Substitutions in a minibinder against a four-helix bundle copper-binding protein

The target was a four-helix bundle copper-binding protein from Betaproteobacteria.

Target sequence: MTHTTDPKMQACIEACNQCYQTCLHDAMNQCLESGGKHVAADHFRLMMNCAEICQTSTNFMLGSSAFSQQVCGVCAEICDACARSCEQLGMEDCARACRKCAESCRQMAG

Starting binder sequence: KEKRYWLEATKLAKDELYSVLDQHFTVGITKDQAARKYRRVKRKVLKRYGGKLSPENRQHLERIIDILIGFLRRLI

A model of the two together, with the target as the first chain:
């Protein structure tokens, strides 16, 4: 993922891709296998929403959409919420990926 | 025990829901056909495992299946 000329956008694309992969993987594996609090509606839905918005943000940036900054703003908010939820459940790798993604998305949103 | 039923139910739901998605891309079933098949998977899993789980975990299972169906439908 290295064909944009904007280093800020390139970093954001990479962070969103990593966050997407981590959130989807952990929701579909760690959360489903753990059950309980990991599949409570608020946490599980947030994990899935985070994965979706990260992939959407990547798609908008790669497509040079005029709305990329707006989508990244939403992405940052969702990633912050997901990171907090993951921290409460001890999901440290996912929380870290969400925090890095939120920071990069905030820089893109302006 | 209940943990084993939980793992079996979630594995069945995940595997069968993704199989429906695969049919859309490989066999060309329509979005309407996929939606009906997703609902059929949900009923099958809940019928087979719903009574083997606590009421709380049955509710969790139904909810995660609905969330997964929504996610998968947006992919097509």
């Amino acid at each position: 993922m290295t064909h944009t000329t904007d280093p800020k956008m390139q970093a954001c694309i990479e962070a969103c891709n990593q966050c997407y992969q981590t959130c989807l993987h952990d929701a579909m594996n760690q959360c489903l296998e753990s059950g309980g609090k990991h599949v409570a509606a608020d946490h599980f839905r947030l994990m899935m929403n985070c994965a979706e918005i990260c992939q959407t943000s990547t798609n908008f940036m790669l497509g040079s959409s005029a709305f990329s900054q707006q989508v990244c703003g939403v992405c940052a908010e969702i990633c912050d919420a997901c990171a907090r939820s993951c921290e409460q459940l001890g999901m440290e790798d996912c929380a870290r990926a969400c925090r890095k993604c939120a920071e990069s998305c905030r820089q893109m949103a302006g | 025990k209940e943990k084993r039923y939980w793992l079996e139910a979630t594995k069945l739901a995940k595997d069968e829901l993704y199989s429906v998605l695969d049919q859309h891309f490989t066999v060309g079933i329509t979005k309407d056909q996929a939606a009906r098949k997703y609902r059929r998977v949900k009923r099958k899993v809940l019928k087979r495992y719903g009574g083997k789980l606590s009421p709380e975990n049955r509710q969790h299972l139904e909810r995660i299946i609905d969330i997964l169906i929504g996610f998968l439908r947006r992919l097509i």

All structures and effects on binding described here were computed, not measured.

1. The substitutions W6Y, R63M and F71N together were predicted to impair binding severely relative to the starting design. There, binder Trp6 in helix 1 hydrogen-bonded to the backbone of target Leu32 and lay against Gly35 and Val39. In binder helix 3, Arg63 touched target Ala41, and Phe71 covered target Leu24, Met48 and Glu52. The variant could not be placed reliably on the target, and no single substitution could be blamed.

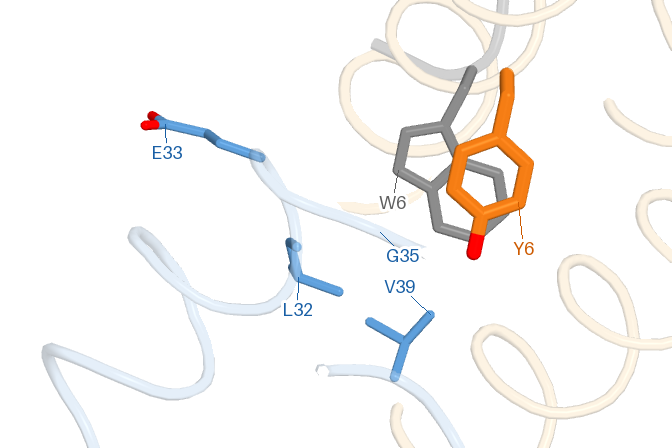
W6Y, with the old side chain in gray, the new one in orange and target Leu32, Glu33, Gly35 and Val39 in blue. Each close-up shows one of several predicted models, with close polar atoms joined by dashes; the discussion ignores those that don't recur across predictions.

2. L68I, in helix 3, was predicted to improve binding and was carried forward. Like the leucine, Ile68 rested against target Met28 and Phe44, while binder Lys14 gained a hydrogen bond to target Asn29. Branching closer to the backbone may have let the binder settle more snugly on this hydrophobic patch.

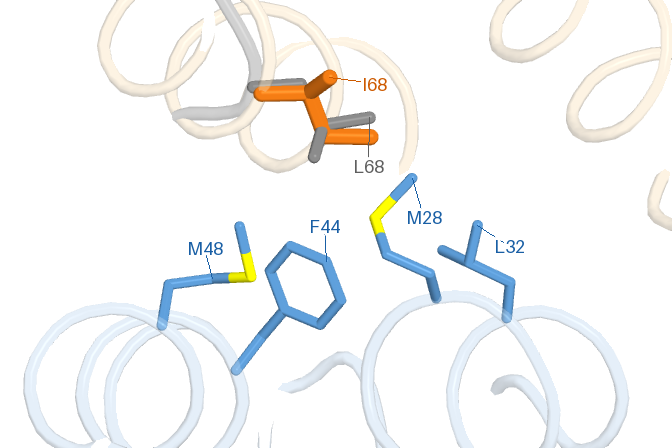
L68I with target Met28, Leu32, Phe44 and Met48.

3. K1S and K3R improved predicted binding, and both were kept. Position 1, in the binder's N-terminal loop, made no lasting target contact before or after. In helix 1, Arg3 hydrogen-bonded to the backbone of target Glu33 and Ser34 just as the lysine had, so the contacts did not explain the gain.

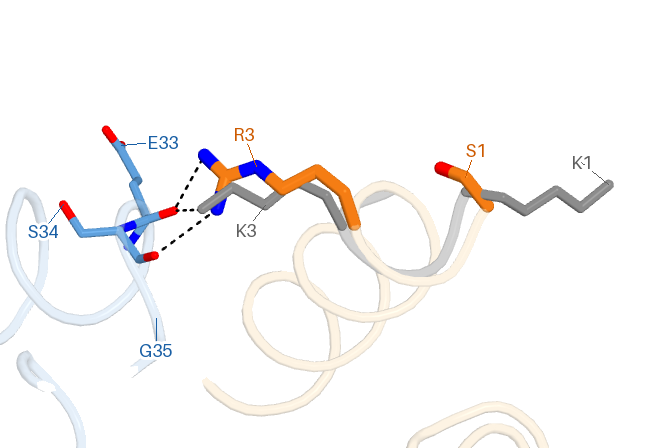
K3R and K1S with target Glu33, Ser34 and Gly35.

4. W6V was predicted to impair binding greatly. No dependable complex was obtained. Valine has neither a side-chain donor for the backbone of target Leu32 nor a broad ring to lay over Gly35 and Val39, which suggested that binder Trp6 anchored helix 1.

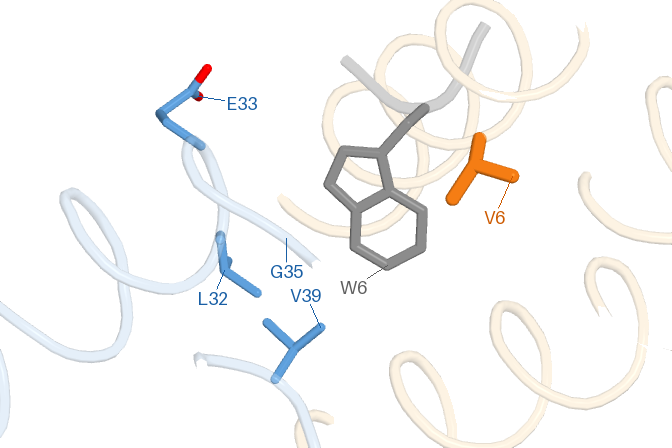
W6V with target Leu32, Glu33, Gly35 and Val39.

5. With F71I, predicted binding was severely impaired. The binder's position on the target became uncertain. The shorter, branched isoleucine probably could not span target Leu24, Met48 and Glu52 as the phenyl ring had.

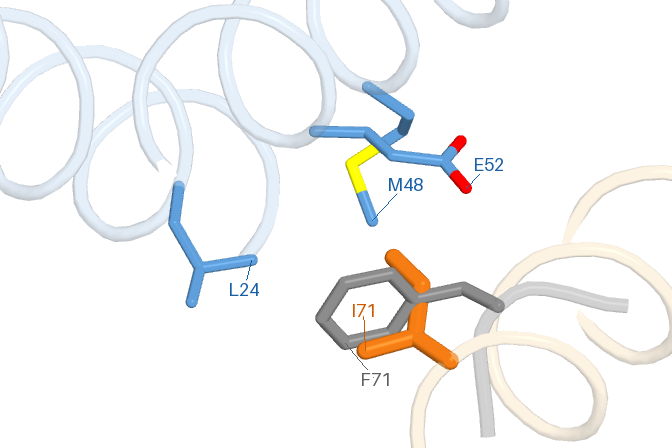
F71I with target Leu24, Met48 and Glu52.

6. R3N was predicted to impair binding. Binder Arg3 had hydrogen-bonded to the backbone of target Glu33 and Ser34, whereas Asn3 made no persistent contact. Asparagine can also donate hydrogen bonds, but it presumably lacked the reach of lysine or arginine.

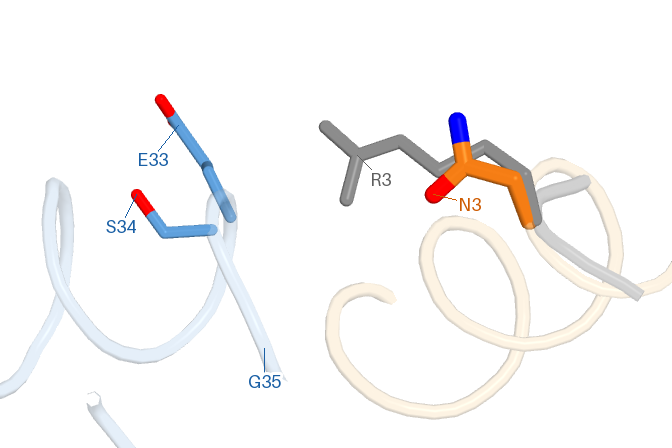
R3N with target Glu33, Ser34 and Gly35.

7. Combining W6T and K14Y in helix 1 greatly impaired predicted binding. The variant had no reliable bound arrangement. In the best design so far, binder Lys14 lay along target Met28 and hydrogen-bonded to its backbone and to Asn29. A rigid tyrosine may have served poorly there, although losing the binder's Trp6 ring could alone have accounted for the result.

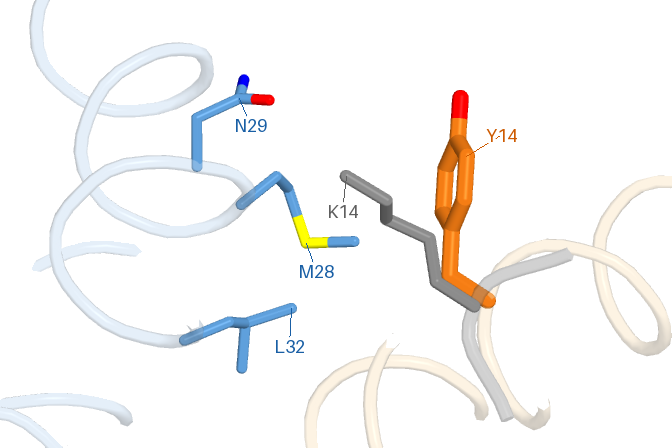
K14Y, with the variant laid onto the earlier design's pose, beside target Met28, Asn29 and Leu32.

8. I64V left predicted binding essentially unchanged and was not kept. Val64, in helix 3, retained the isoleucine's contacts with target Val39 and Phe44, and binder Arg63 regained contact with target Ala41. This hydrophobic site apparently tolerated a slightly smaller side chain.

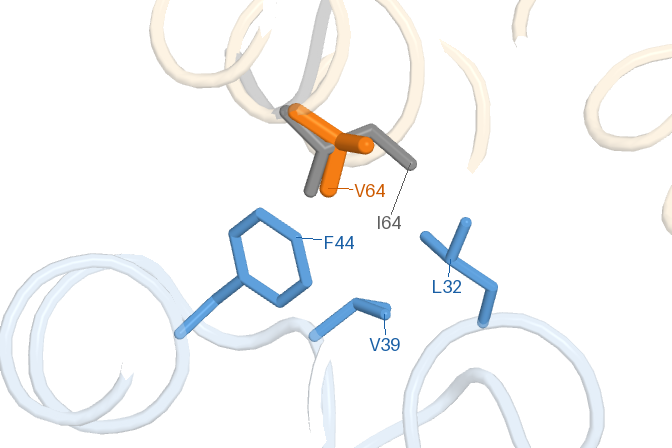
I64V with target Leu32, Val39 and Phe44.

9. The design carrying I68L, F71W and R74H was predicted to impair binding severely. Binder Leu68 still met target Met28 and Phe44, but reversed the favorable substitution of design 2. Trp71 reached target Leu24 and Met48 but not Glu52, and His74 only grazed Glu52, with which Arg74 had formed a salt bridge. A loosened hold on this glutamate probably contributed, though the effects could not be separated.

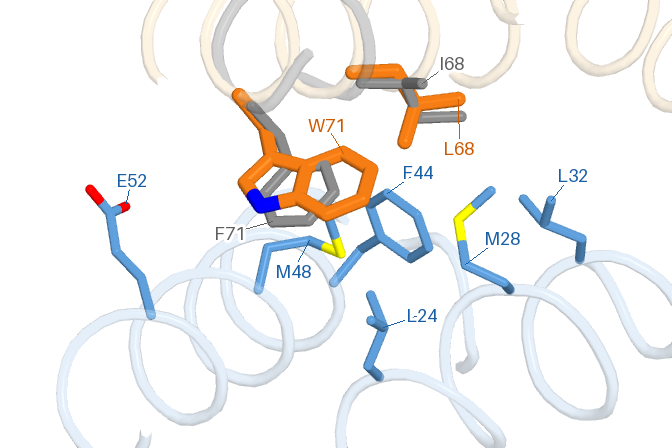
F71W and I68L with target Leu24, Met28, Leu32, Phe44, Met48 and Glu52.

10. Predicted binding was impaired by L7F. Leu7, in helix 1, had rested against target Glu33, which Phe7 scarcely touched. The larger, stiffer ring seemed less able to fit along the glutamate.

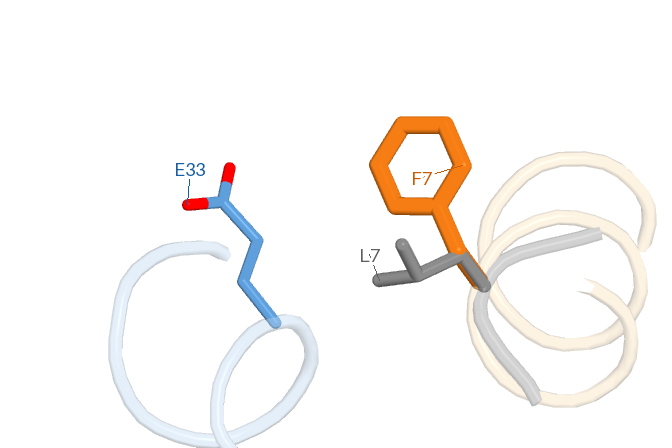
L7F with target Glu33.

11. I68F with R74H was predicted to impair binding greatly. The complex could not be modelled with confidence. Phenylalanine may have crowded target Met28 and Phe44, where leucine and isoleucine both fitted, while the short, mostly neutral histidine was unlikely to sustain the salt bridge to target Glu52. Either or both could have been responsible.

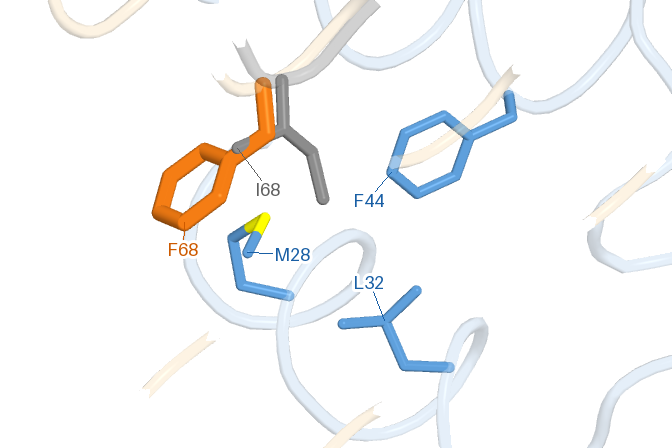
I68F with target Met28, Leu32 and Phe44.

12. R74L on its own impaired predicted binding. Leu74, late in helix 3, still touched target Glu52 but could not form the arginine's salt bridge. This suggested that charge pairing mattered here beyond mere contact.

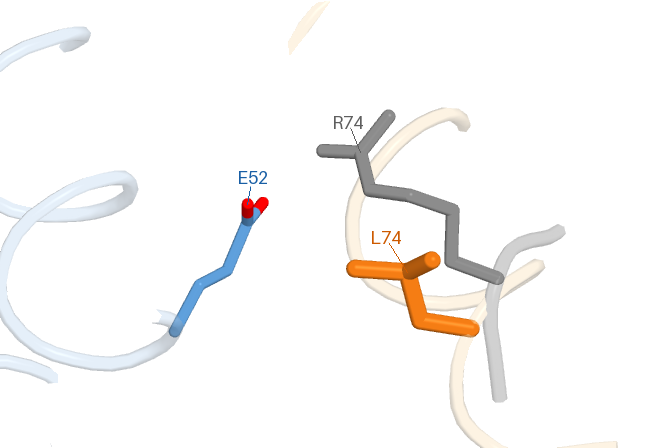
R74L with target Glu52.

13. R63D was predicted to improve binding greatly and became part of the best design so far. Binder Arg63 had only brushed target Ala41, whereas Asp63 sat against it, as binder Ile67 now did too. A shorter side chain may have let helix 3 approach more closely. The charge reversal may also have eased repulsion from target Arg45, although no salt bridge to that residue was seen.

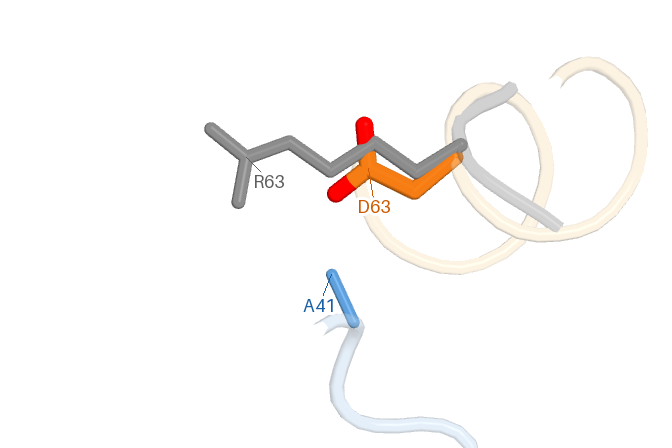
R63D with target Ala41.

14. W6T, this time alone, severely impaired predicted binding. The binder again had no well-defined placement. Like valine, threonine was probably too small to cover target Gly35 and Val39 or reach the backbone of Leu32, and the gain from binder Asp63 did not compensate.

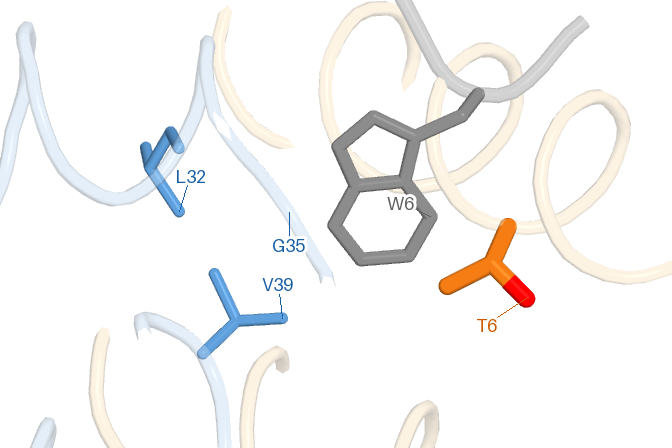
W6T with target Leu32, Gly35 and Val39.

15. L75N made no appreciable difference to predicted binding and was set aside. Leu75, in the binder's C-terminal loop, had no stable target contact, while Asn75 touched and hydrogen-bonded to target Glu52. Such a bond at the edge of an interface may do little more than replace bonds to water.

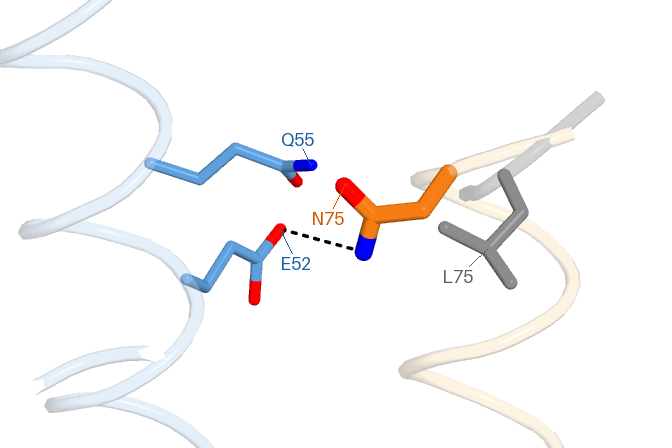
L75N with target Glu52 and Gln55.

16. Y18W, L21Y and L75N together were predicted to improve binding, and all were retained. In helix 1, Tyr18 had touched only target Met28, whereas the larger Trp18 also reached Leu24. Binder Lys14 gained contact with target Leu32, Asn75 again bonded to target Glu52, and position 21 made no sustained contact in either form. Since L75N alone had been neutral, wider hydrophobic coverage by Trp18 was a plausible explanation, but no design isolated it.

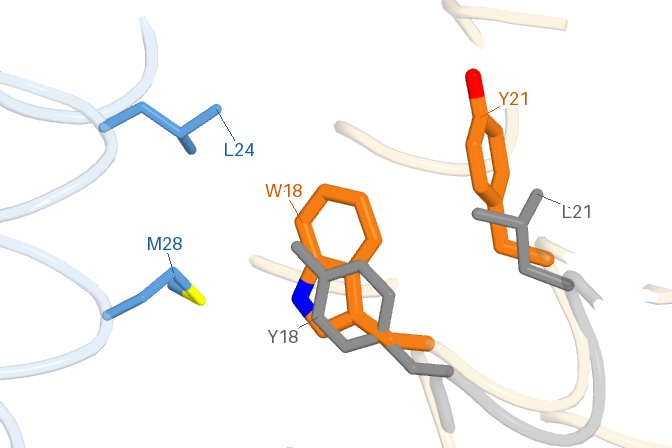
Y18W and L21Y with target Leu24 and Met28.

17. The pair L7R and F71I was predicted to impair binding. Binder Arg7 hardly met target Glu33, against which the leucine had lain. Ile71 kept contact with target Met48 and Glu52 but lost Leu24, and binder Asn75 no longer rested against Glu52. Unlike design 5, this variant could be placed on the target, and it supported the idea that isoleucine was too short at position 71, although L7R may have shared the blame.

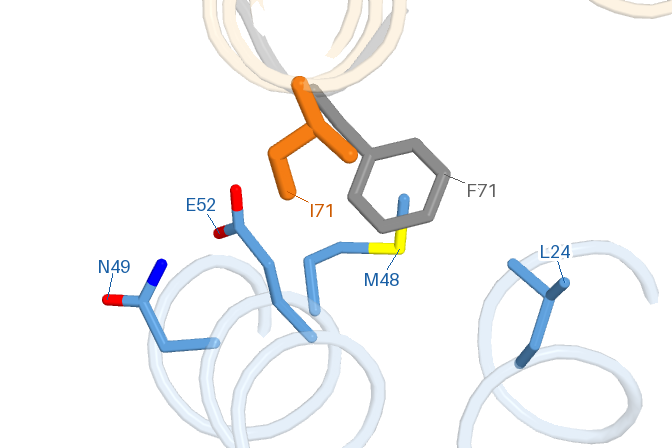
F71I with target Leu24, Met48, Asn49 and Glu52.

The best design overall was design 16, which carried K1S, K3R, Y18W, L21Y, R63D, L68I and L75N. It was predicted to bind far better than the starting design, and its interface was modelled with confidence.

Final binder sequence: SERRYWLEATKLAKDELWSVYDQHFTVGITKDQAARKYRRVKRKVLKRYGGKLSPENRQHLEDIIDIIIGFLRRNI

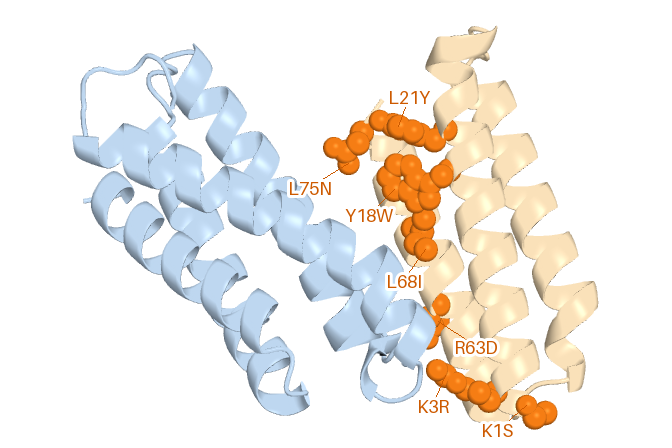
The whole final complex, with the target in pale blue, the binder in pale orange and the side chains that differ from the start as orange spheres.

The predictions favored a binder with aromatic anchors on helices 1 and 3: Trp6 against target Leu32, Gly35 and Val39, and Phe71 across target Leu24, Met48 and Glu52. Between them, the hydrophobic surface around target Met28 and Phe44 suited branched aliphatic side chains, with isoleucine or valine at binder position 64 and isoleucine at 68, alongside the unvaried Ile67. Binder Trp18, favored as part of a combination, extended this coverage.

Around that core, the predictions favored a long hydrogen-bond donor at binder position 3 for the backbone of target Glu33, leucine at 7, the short, acidic aspartate at 63 beside target Ala41, and arginine at 74 to pair with target Glu52. Binder Lys14 supplied hydrogen bonds to target Met28 and Asn29 but was never varied alone. The predictions argued against shrinking either anchor, shortening residue 3, placing phenylalanine at 7 or removing the charge at 74, and, less certainly, against bulkier aromatic side chains at 68 and 71.